Target, a cupin domain-containing (S)-ureidoglycine aminohydrolase from Bradyrhizobium: MTPVVLKAPVNLPSDSLDSISPVSRPVGEPVSIMRSKVAFHSATDETNVGVWECSPGRWLRQVAEAEFCTFLSGRCTFTPDGGPAVVLEAGDSIYFHANTNGEWNVIEPLRKAYVILPGARSRV

Starting design, a 67-residue minibinder: MLKAKDLTAEELIELLEENGFPVHAEFLKKNPKQITAFINAAIKGGLASDESEEMRKIARALRKIVQ

This is the structural model for those sequences.
């Protein structure tokens, strides 16, 4: 199995990202619009690797899978349920445990390289 | 075969409205040229980090249609 390579993902033109949607759970306006390009999606588990970008706005994150990502450009905060807000910008990385819910506030157009990790961790 | 039938923009918009996604329906009404990119988002995993159980139901329905 060959490695999956993201070549200079910060430099990809937005219109080369072949997927687009509003975020599922917007909070007020503006409504964030996301674009993405999936570089690898496993046929056997939840593993998903790609590039993702998001326009400014507030919206609720609700994801069962764990995720690691590195921000390539932009600026945001993420406020996990019950926790303090975390500021994230270009050069930062974050690991989301499985079932980490909270609120994004995208302040400047945000781009990340990400991996969604297989298997949910303990649900509590 | 039934799964090969093309979905019209109007059918997709109605599906979204009926399943509690008026924001997405309005987005497609305003951006009809983005239908394919939206379908890609739903079926190729491009919604990663933002997929609700309700949207997963829509994605499963779309996968049956466009396979």
């Amino acid at each position: 199995m060959t490695p999956v390579v993201l070549k200079a993902p910060v430099n990809l033109p937005s219109d080369s990202l072949d997927s687009i949607s509003p975020v599922s759970r917007p909070v007020g306006e503006p409504v964030s619009i996301m674009r993405s390009k999936v570089a690898f999606h496993s046929a056997t588990d939840e593993t998903n690797v790609g590039v993702w970008e998001c326009s400014p706005g507030r919206w609720l994150r609700q994801v069962a899978e764990a995720e690691f990502c590195t921000f390539l450009s932009g600026r945001c905060t993420f406020t996990p349920d019950g926790g303090p807000a975390v500021v994230l910008e270009a050069g930062d990385s974050i690991y989301f445990h499985a079932n980490t819910n909270g609120e994004w506030n995208v302040i400047e157009p945000l781009r990340k390289a990400y991996v969604i990790l297989p298997g949910a961790r303990s649900r509590v | 075969m039934l799964k090969a039938k093309d979905l019209t923009a109007e059918e997709l918009i109605e599906l979204l409205e009926e399943n509690g996604f008026p924001v997405h329906a309005e987005f497609l009404k305003k951006n009809p040229k983005q239908i394919t990119a939206f379908i890609n988002a739903a079926i190729k995993g491009g919604l990663a980090s933002d997929e609700s159980e309700e949207m997963r139901k829509i994605a499963r329905a779309l996968r049956k249609i466009v396979q």

The site centred on the target's strand from Asp18 to Pro22 and the loop after it. Binder helix 3 lay along that strand, helix 2 covered Pro22, and helices 4 and 5 reached toward target Met34, Ile116 and Glu65. Nothing here was measured experimentally: structures and binding effects alike are computational predictions. Each candidate was compared with the baseline, the best design up to that point.

The first candidate combined p.Gln34Lys, in the loop before helix 3, with p.Asp50Gly in helix 4. Predicted binding was essentially unchanged. Lys34 kept the contact with target Ile20 but brought a like charge near target Arg35. Asp50 had rested against target Val23, Ser24, Met34 and Trp59, whereas glycine only grazed Trp59 and its neighbours, suggesting that the aspartate contributed little overall. Neither substitution was kept.

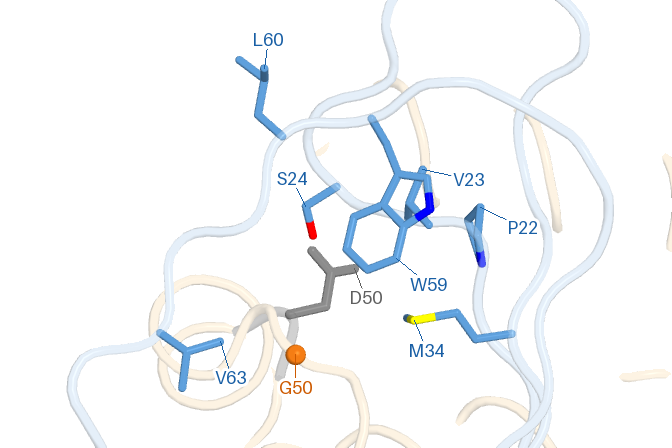
The p.Asp50Gly substitution near target Ser24, Met34 and Trp59, with the old side chain gray, the new one orange and target residues blue. These views use one predicted model apiece and draw its polar contacts as dashes; the text follows the consensus of the predictions, so the two can differ.

Next came p.Lys44Tyr in helix 3 and p.Ala61Leu in helix 5, which together were predicted to improve binding. Position 44 traded a backbone hydrogen bond to target His41 for faint contact with Val38 and His41, and position 61 had no stable partner before or after. Elsewhere, binder Phe38 gained target Pro22, and binder Asp50 gained target Arg61 and Trp104. The substituted residues' own contacts did not explain the gain. This became the baseline.

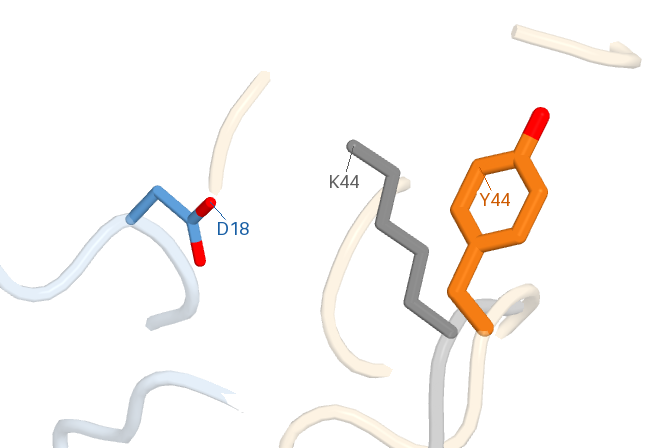
The p.Lys44Tyr substitution, shown with target Asp18.

With p.Ala37Lys in helix 3 and p.Asp50Leu, predicted binding improved. Lys37 retained alanine's backbone pairing with target Ile20 and added hydrogen bonds to the backbone of Asp15 and Leu17, despite lying near Arg35. Asp50 had formed salt bridges with target Arg61 and Lys112, but close to the like-charged Glu67. Leucine instead settled against Trp52, Tyr114 and Ile116, a natural setting for a hydrocarbon side chain. Binder Glu53 also gained a salt bridge to target Arg121. Either substitution could have driven the gain, and both were carried forward.

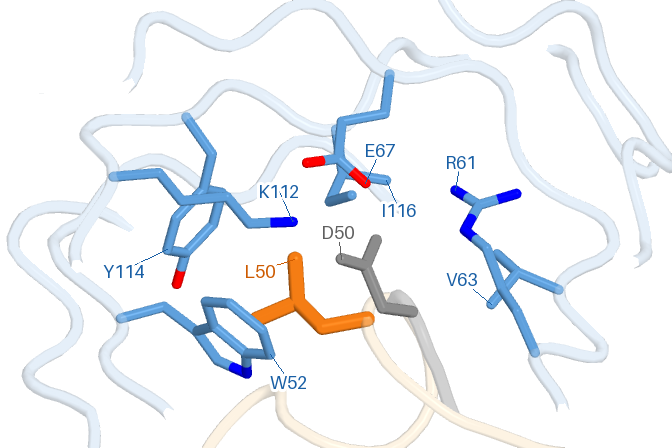
The p.Asp50Leu substitution among target Trp52, Arg61, Glu67, Lys112, Tyr114 and Ile116.

A candidate bearing p.His24Thr in helix 2 and p.Asn40Thr in helix 3 was expected to be a much weaker binder, and could not be placed reliably on the target. His24 had lain against target Pro22 and hydrogen-bonded to Ser24, while Asn40 had bonded to the backbone of Asp18. Threonine is short and β-branched, and may have been unable to reach either partner.

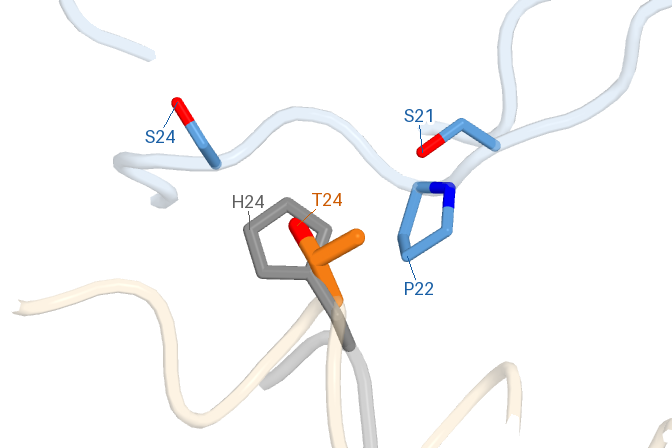
The p.His24Thr substitution beside target Ser21, Pro22 and Ser24.

The pair p.Val23Tyr, in helix 2, and p.Glu54Trp, in helix 5, reduced predicted binding. Valine had touched target Pro22 and Pro26; the larger tyrosine kept Pro26 but exchanged Pro22 for Val31. Tryptophan stayed beside target Ser24 and Arg25 but could not reproduce glutamate's salt bridge to the arginine. These losses apparently outweighed new hydrogen bonds from binder Asn40 to target Asp18 and Ser19.

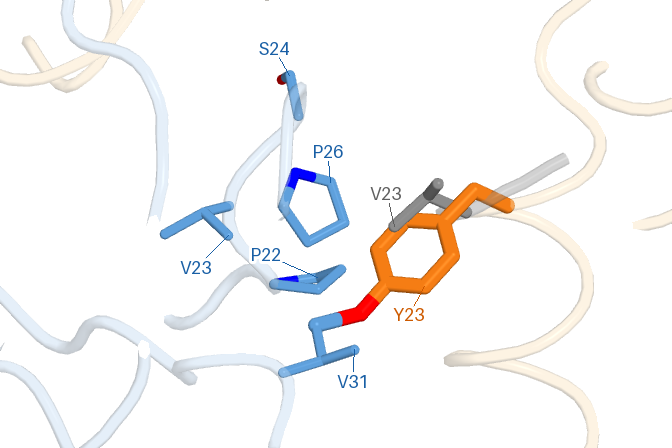
The p.Val23Tyr substitution with target Pro22, Pro26 and Val31.

Introducing p.Phe27Arg in helix 2 and p.Leu47Lys in helix 4 was predicted to impair binding severely, and no dependable complex emerged. Phe27 had covered target Ile20, Pro22 and Ile33, and Leu47 had met Met34 and Ser36. Both substitutions put a charge where a nonpolar group had been, probably at a high cost in desolvation.

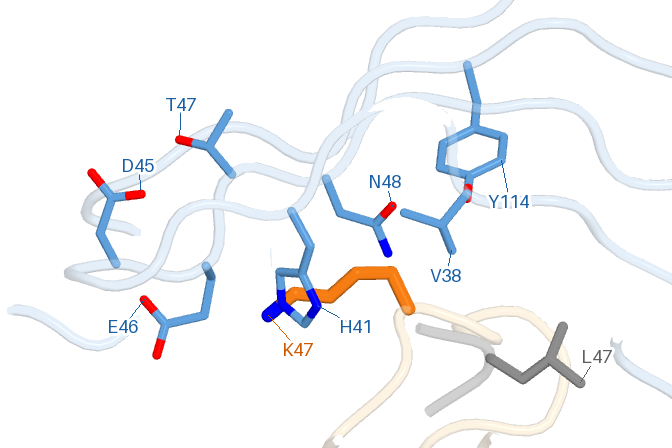
The p.Leu47Lys variant laid onto the baseline's pose, with target Val38, His41, Glu46, Asn48 and Tyr114.

When p.Phe27Arg was paired instead with p.Ser49Thr in helix 4, predicted binding again fell sharply, leaving the binder's position uncertain. Ser49 had touched target Ile116, and threonine adds only a methyl group. The shared arginine, replacing a ring on a hydrophobic patch, was the likelier cause, although it was never tried alone.

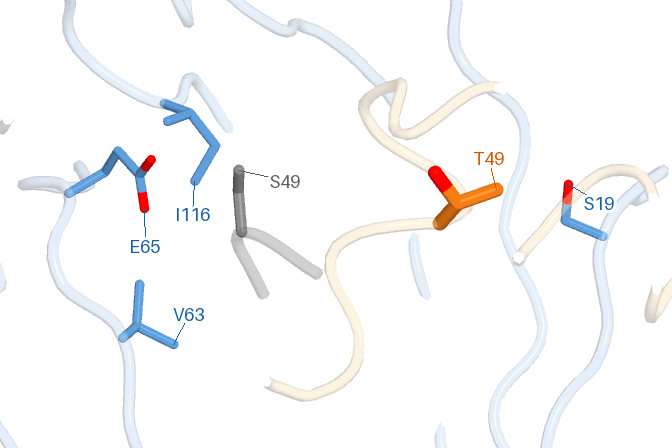
The p.Ser49Thr variant laid onto the baseline's pose, with target Val63, Glu65 and Ile116.

The combination of p.Ala41Tyr in helix 3 and p.Leu47Phe gave an expected weaker binder. Alanine had touched target Ser19, and tyrosine spread onward over Ile20, Ser21 and Met34. Phe47, meanwhile, had no consistent contact, losing leucine's hold on Met34 and Ser36. The two rings may have competed for the space over Met34.

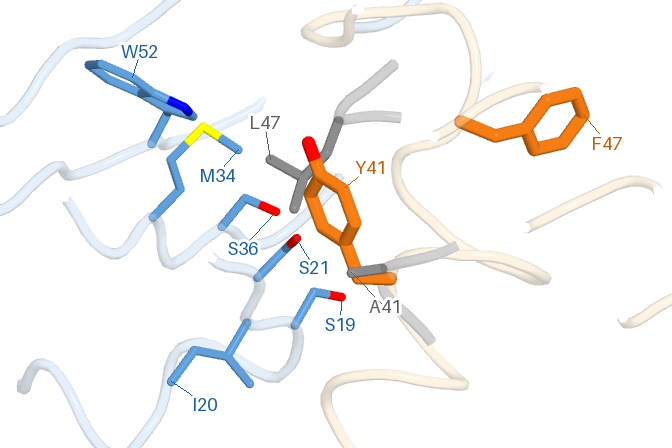
The p.Ala41Tyr and p.Leu47Phe substitutions with target Ser19, Ser21, Met34 and Ser36.

Substituting p.Phe38Ala in helix 3 and p.Glu53Gln in helix 5 greatly reduced predicted binding. Phe38 had rested on target Ser21, whereas alanine only brushed Ile20. The neutral glutamine gave up the salt bridge to target Arg121 and made marginal contact from Gln62 to Ala64. Removing so large a ring could also have loosened the binder's own core, but this pair could not separate the causes.

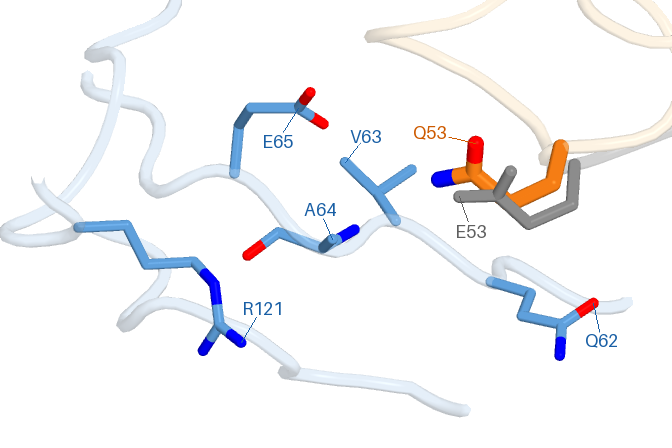
The p.Glu53Gln substitution near target Gln62, Glu65 and Arg121.

For p.Phe27Leu with p.Glu53Thr, the prediction was a far weaker binder. Leucine still reached target Pro22 and Ile33 but exchanged Ile20 for Ser21. Threonine lost the Arg121 salt bridge and scarcely met Gln62. If position 27 was responsible, hydrophobicity alone was insufficient there, and the breadth of the aromatic ring mattered.

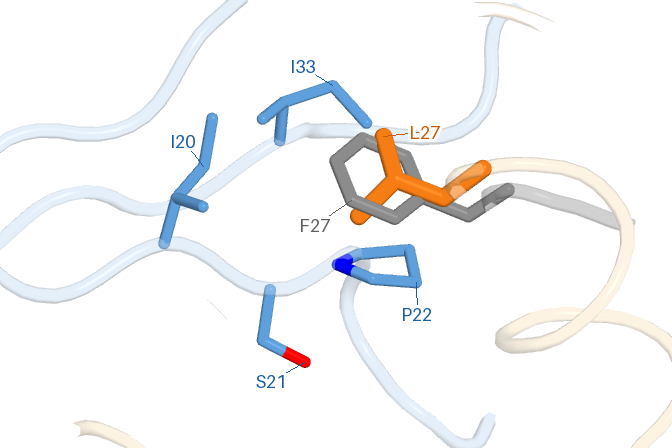
The p.Phe27Leu substitution over target Ile20, Ser21, Pro22 and Ile33.

The substitutions p.Leu50Val and, in helix 5, p.Arg56Phe left predicted binding about the same. Valine preserved leucine's contacts with target Trp52, Tyr114 and Ile116. Phe56 had no lasting partner, so both arginine's salt bridge to target Glu65 and its like-charge approach to Arg121 disappeared, perhaps offsetting each other. The baseline stood.

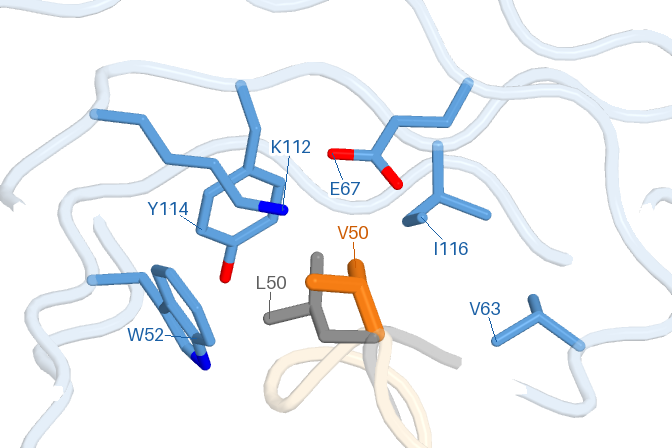
The p.Leu50Val substitution with target Trp52, Tyr114 and Ile116.

Combining p.Leu50Val with p.Phe38Val was predicted to impair binding. Val50 again kept its hydrophobic partners, while Val38, like alanine before it, lost target Ser21 and made only slight contact with Ile20. Since Val50 had been tolerated in the preceding candidate, loss of the Phe38 ring was the more plausible explanation.

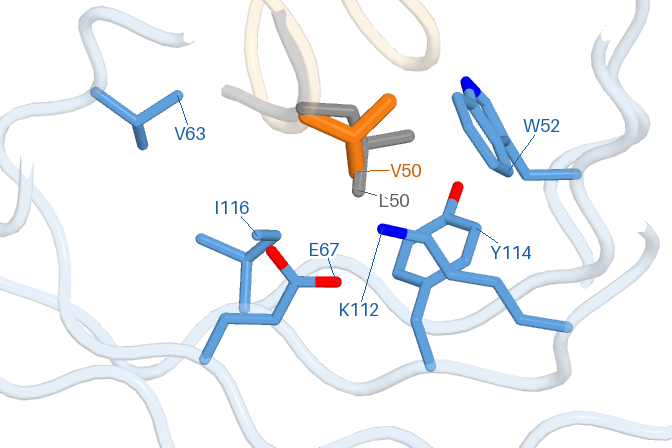
The p.Leu50Val substitution in this candidate, beside target Trp52, Val63, Tyr114 and Ile116.

With p.Ser49Arg and p.Glu53Gln, predicted binding hardly moved. Arginine kept serine's contact with target Ile116 and added salt bridges to Glu46 and Glu65, while Gln53 again lost Arg121. Either the effects cancelled or these salt bridges were worth little. The result also pointed toward p.Phe38Ala as the main liability in the earlier Gln53 candidate. Neither substitution was adopted.

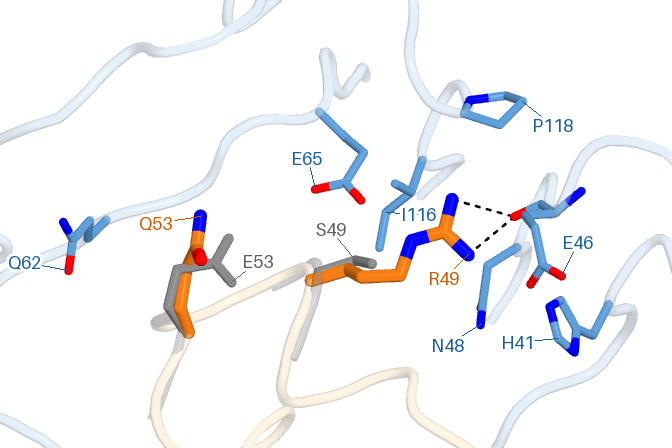
The p.Ser49Arg and p.Glu53Gln substitutions with target Glu46, Gln62, Glu65 and Ile116.

The candidate carrying p.His24Asn and p.Gly46Tyr, the latter in the loop between helices 3 and 4, was expected to bind far more weakly and yielded no trustworthy binding arrangement. Asparagine can hydrogen-bond but lacks the ring that His24 laid against target Pro22. Gly46 had only skimmed target Val38 and Asn48, yet its turn may have needed glycine's flexibility. Either could account for the loss.

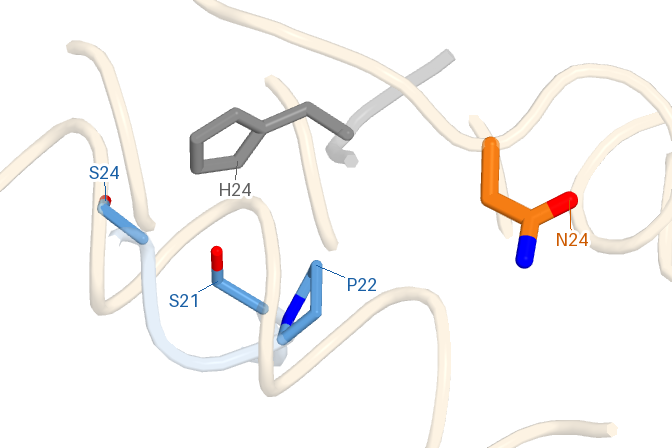
The p.His24Asn variant laid onto the baseline's pose, with target Ser21, Pro22 and Ser24.

Pairing p.Leu47Phe with p.Glu53Leu improved predicted binding. Phe47 kept leucine's partners, target Met34 and Ser36, and extended to Ser19, Ser21, Arg35 and Trp52. With the small Ala41 retained, the ring apparently had room it had lacked alongside Tyr41. Leu53 gave up the Arg121 salt bridge but lay against target Gln62 and paired with its backbone, and binder Ser49 gained a hydrogen bond to target Glu65. The credit could not be divided, and both substitutions entered the baseline.

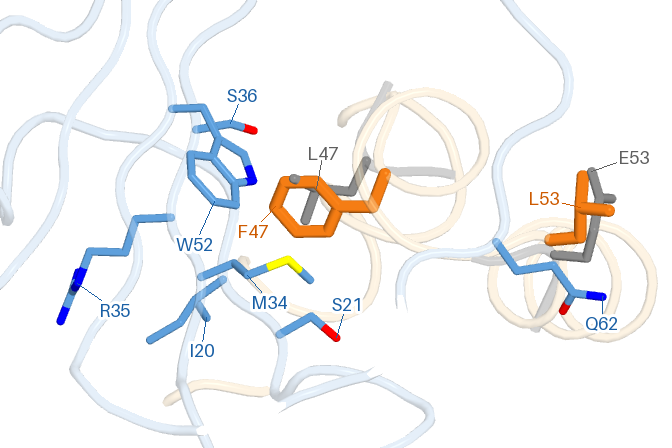
The p.Leu47Phe and p.Glu53Leu substitutions with target Ser21, Met34, Ser36, Trp52 and Gln62.

On that background, p.Val23Ser and p.Ala41Val produced a large drop in predicted binding. The polar serine lost valine's contact with target Pro26 and only grazed Pro22 and Ser24. Val41 touched target Ser19 and Ile20 more tenuously than alanine had, perhaps because a branched side chain fitted poorly between helix and strand. Binder Leu53 also came away from target Gln62, suggesting a wider disturbance.

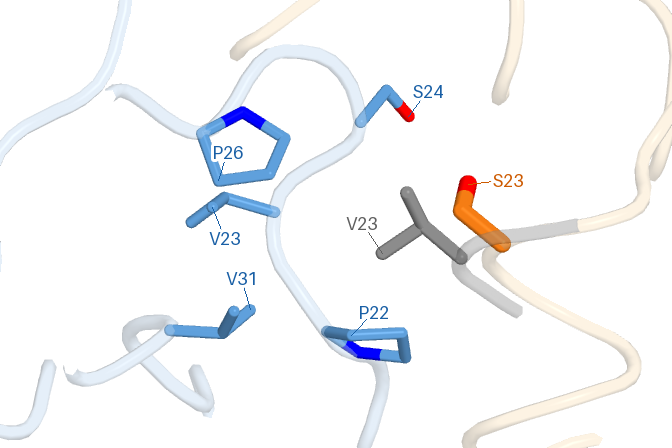
The p.Val23Ser substitution near target Pro22, Ser24 and Pro26.

A candidate with p.Leu2Ile, in the N-terminal loop, and p.Leu50Asp was predicted to be a weaker binder. Position 2 made no persistent target contact with either residue. Asp50 left target Trp52, Tyr114 and Ile116 and recovered its salt bridges with Arg61 and Lys112, again near Glu67. Binder Phe47 also lost target Arg35 and Ser36. The reversion was the probable cause, implying that nonpolar packing served better here than ion pairs.

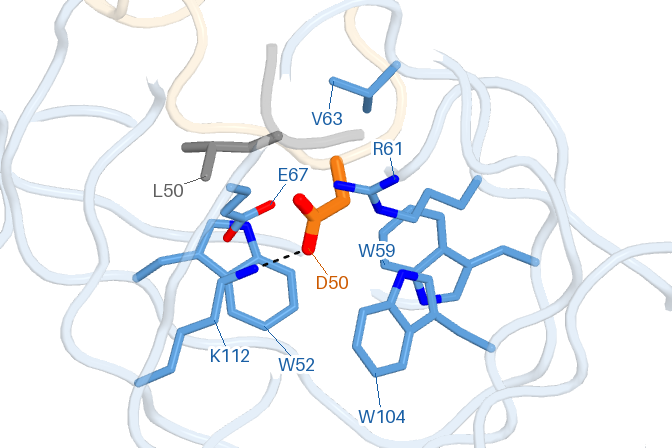
The p.Leu50Asp substitution among target Trp52, Trp59, Arg61, Glu67, Trp104 and Lys112.

The best design overall therefore carried p.Ala37Lys, p.Lys44Tyr, p.Leu47Phe, p.Asp50Leu, p.Glu53Leu and p.Ala61Leu. Its interface was modelled with confidence, and it was expected to be a much stronger binder than the starting design.

Final design: MLKAKDLTAEELIELLEENGFPVHAEFLKKNPKQITKFINAAIYGGFASLESLEMRKIARLLRKIVQ

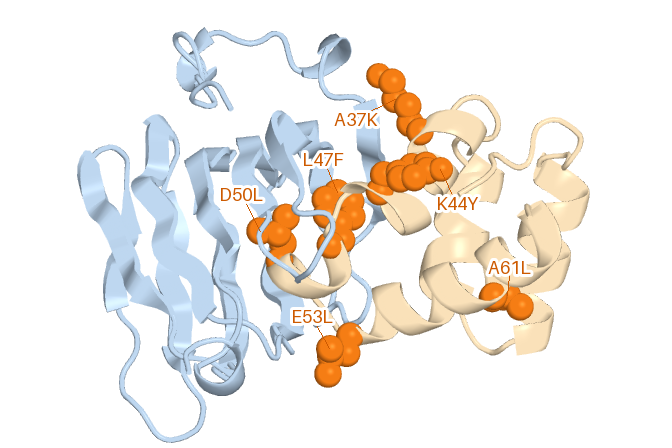
The whole final complex, with the target pale blue, the binder pale orange and side chains that differ from the start as orange spheres.

Although substitutions were only tried in pairs, the predictions favored a consistent pattern. Around target Ile20 to Pro26, they favored a compact hydrophobe at binder position 23, histidine at 24 and phenylalanine at 27 and 38. Along the strand, they favored Lys37 and Asn40 hydrogen-bonding to the target backbone, with a small alanine at 41. Helix 4 fared best with phenylalanine at 47, over target Met34 and Trp52, and an aliphatic residue at 50, against Trp52, Tyr114 and Ile116. Leucine at 53 suited target Gln62, whereas salt bridges from positions 49, 53 and 56 seemed optional. The features to avoid, by these predictions, were charge at 27, 47 or 50, smaller replacements for the rings at 24, 27 and 38, and added bulk at 41.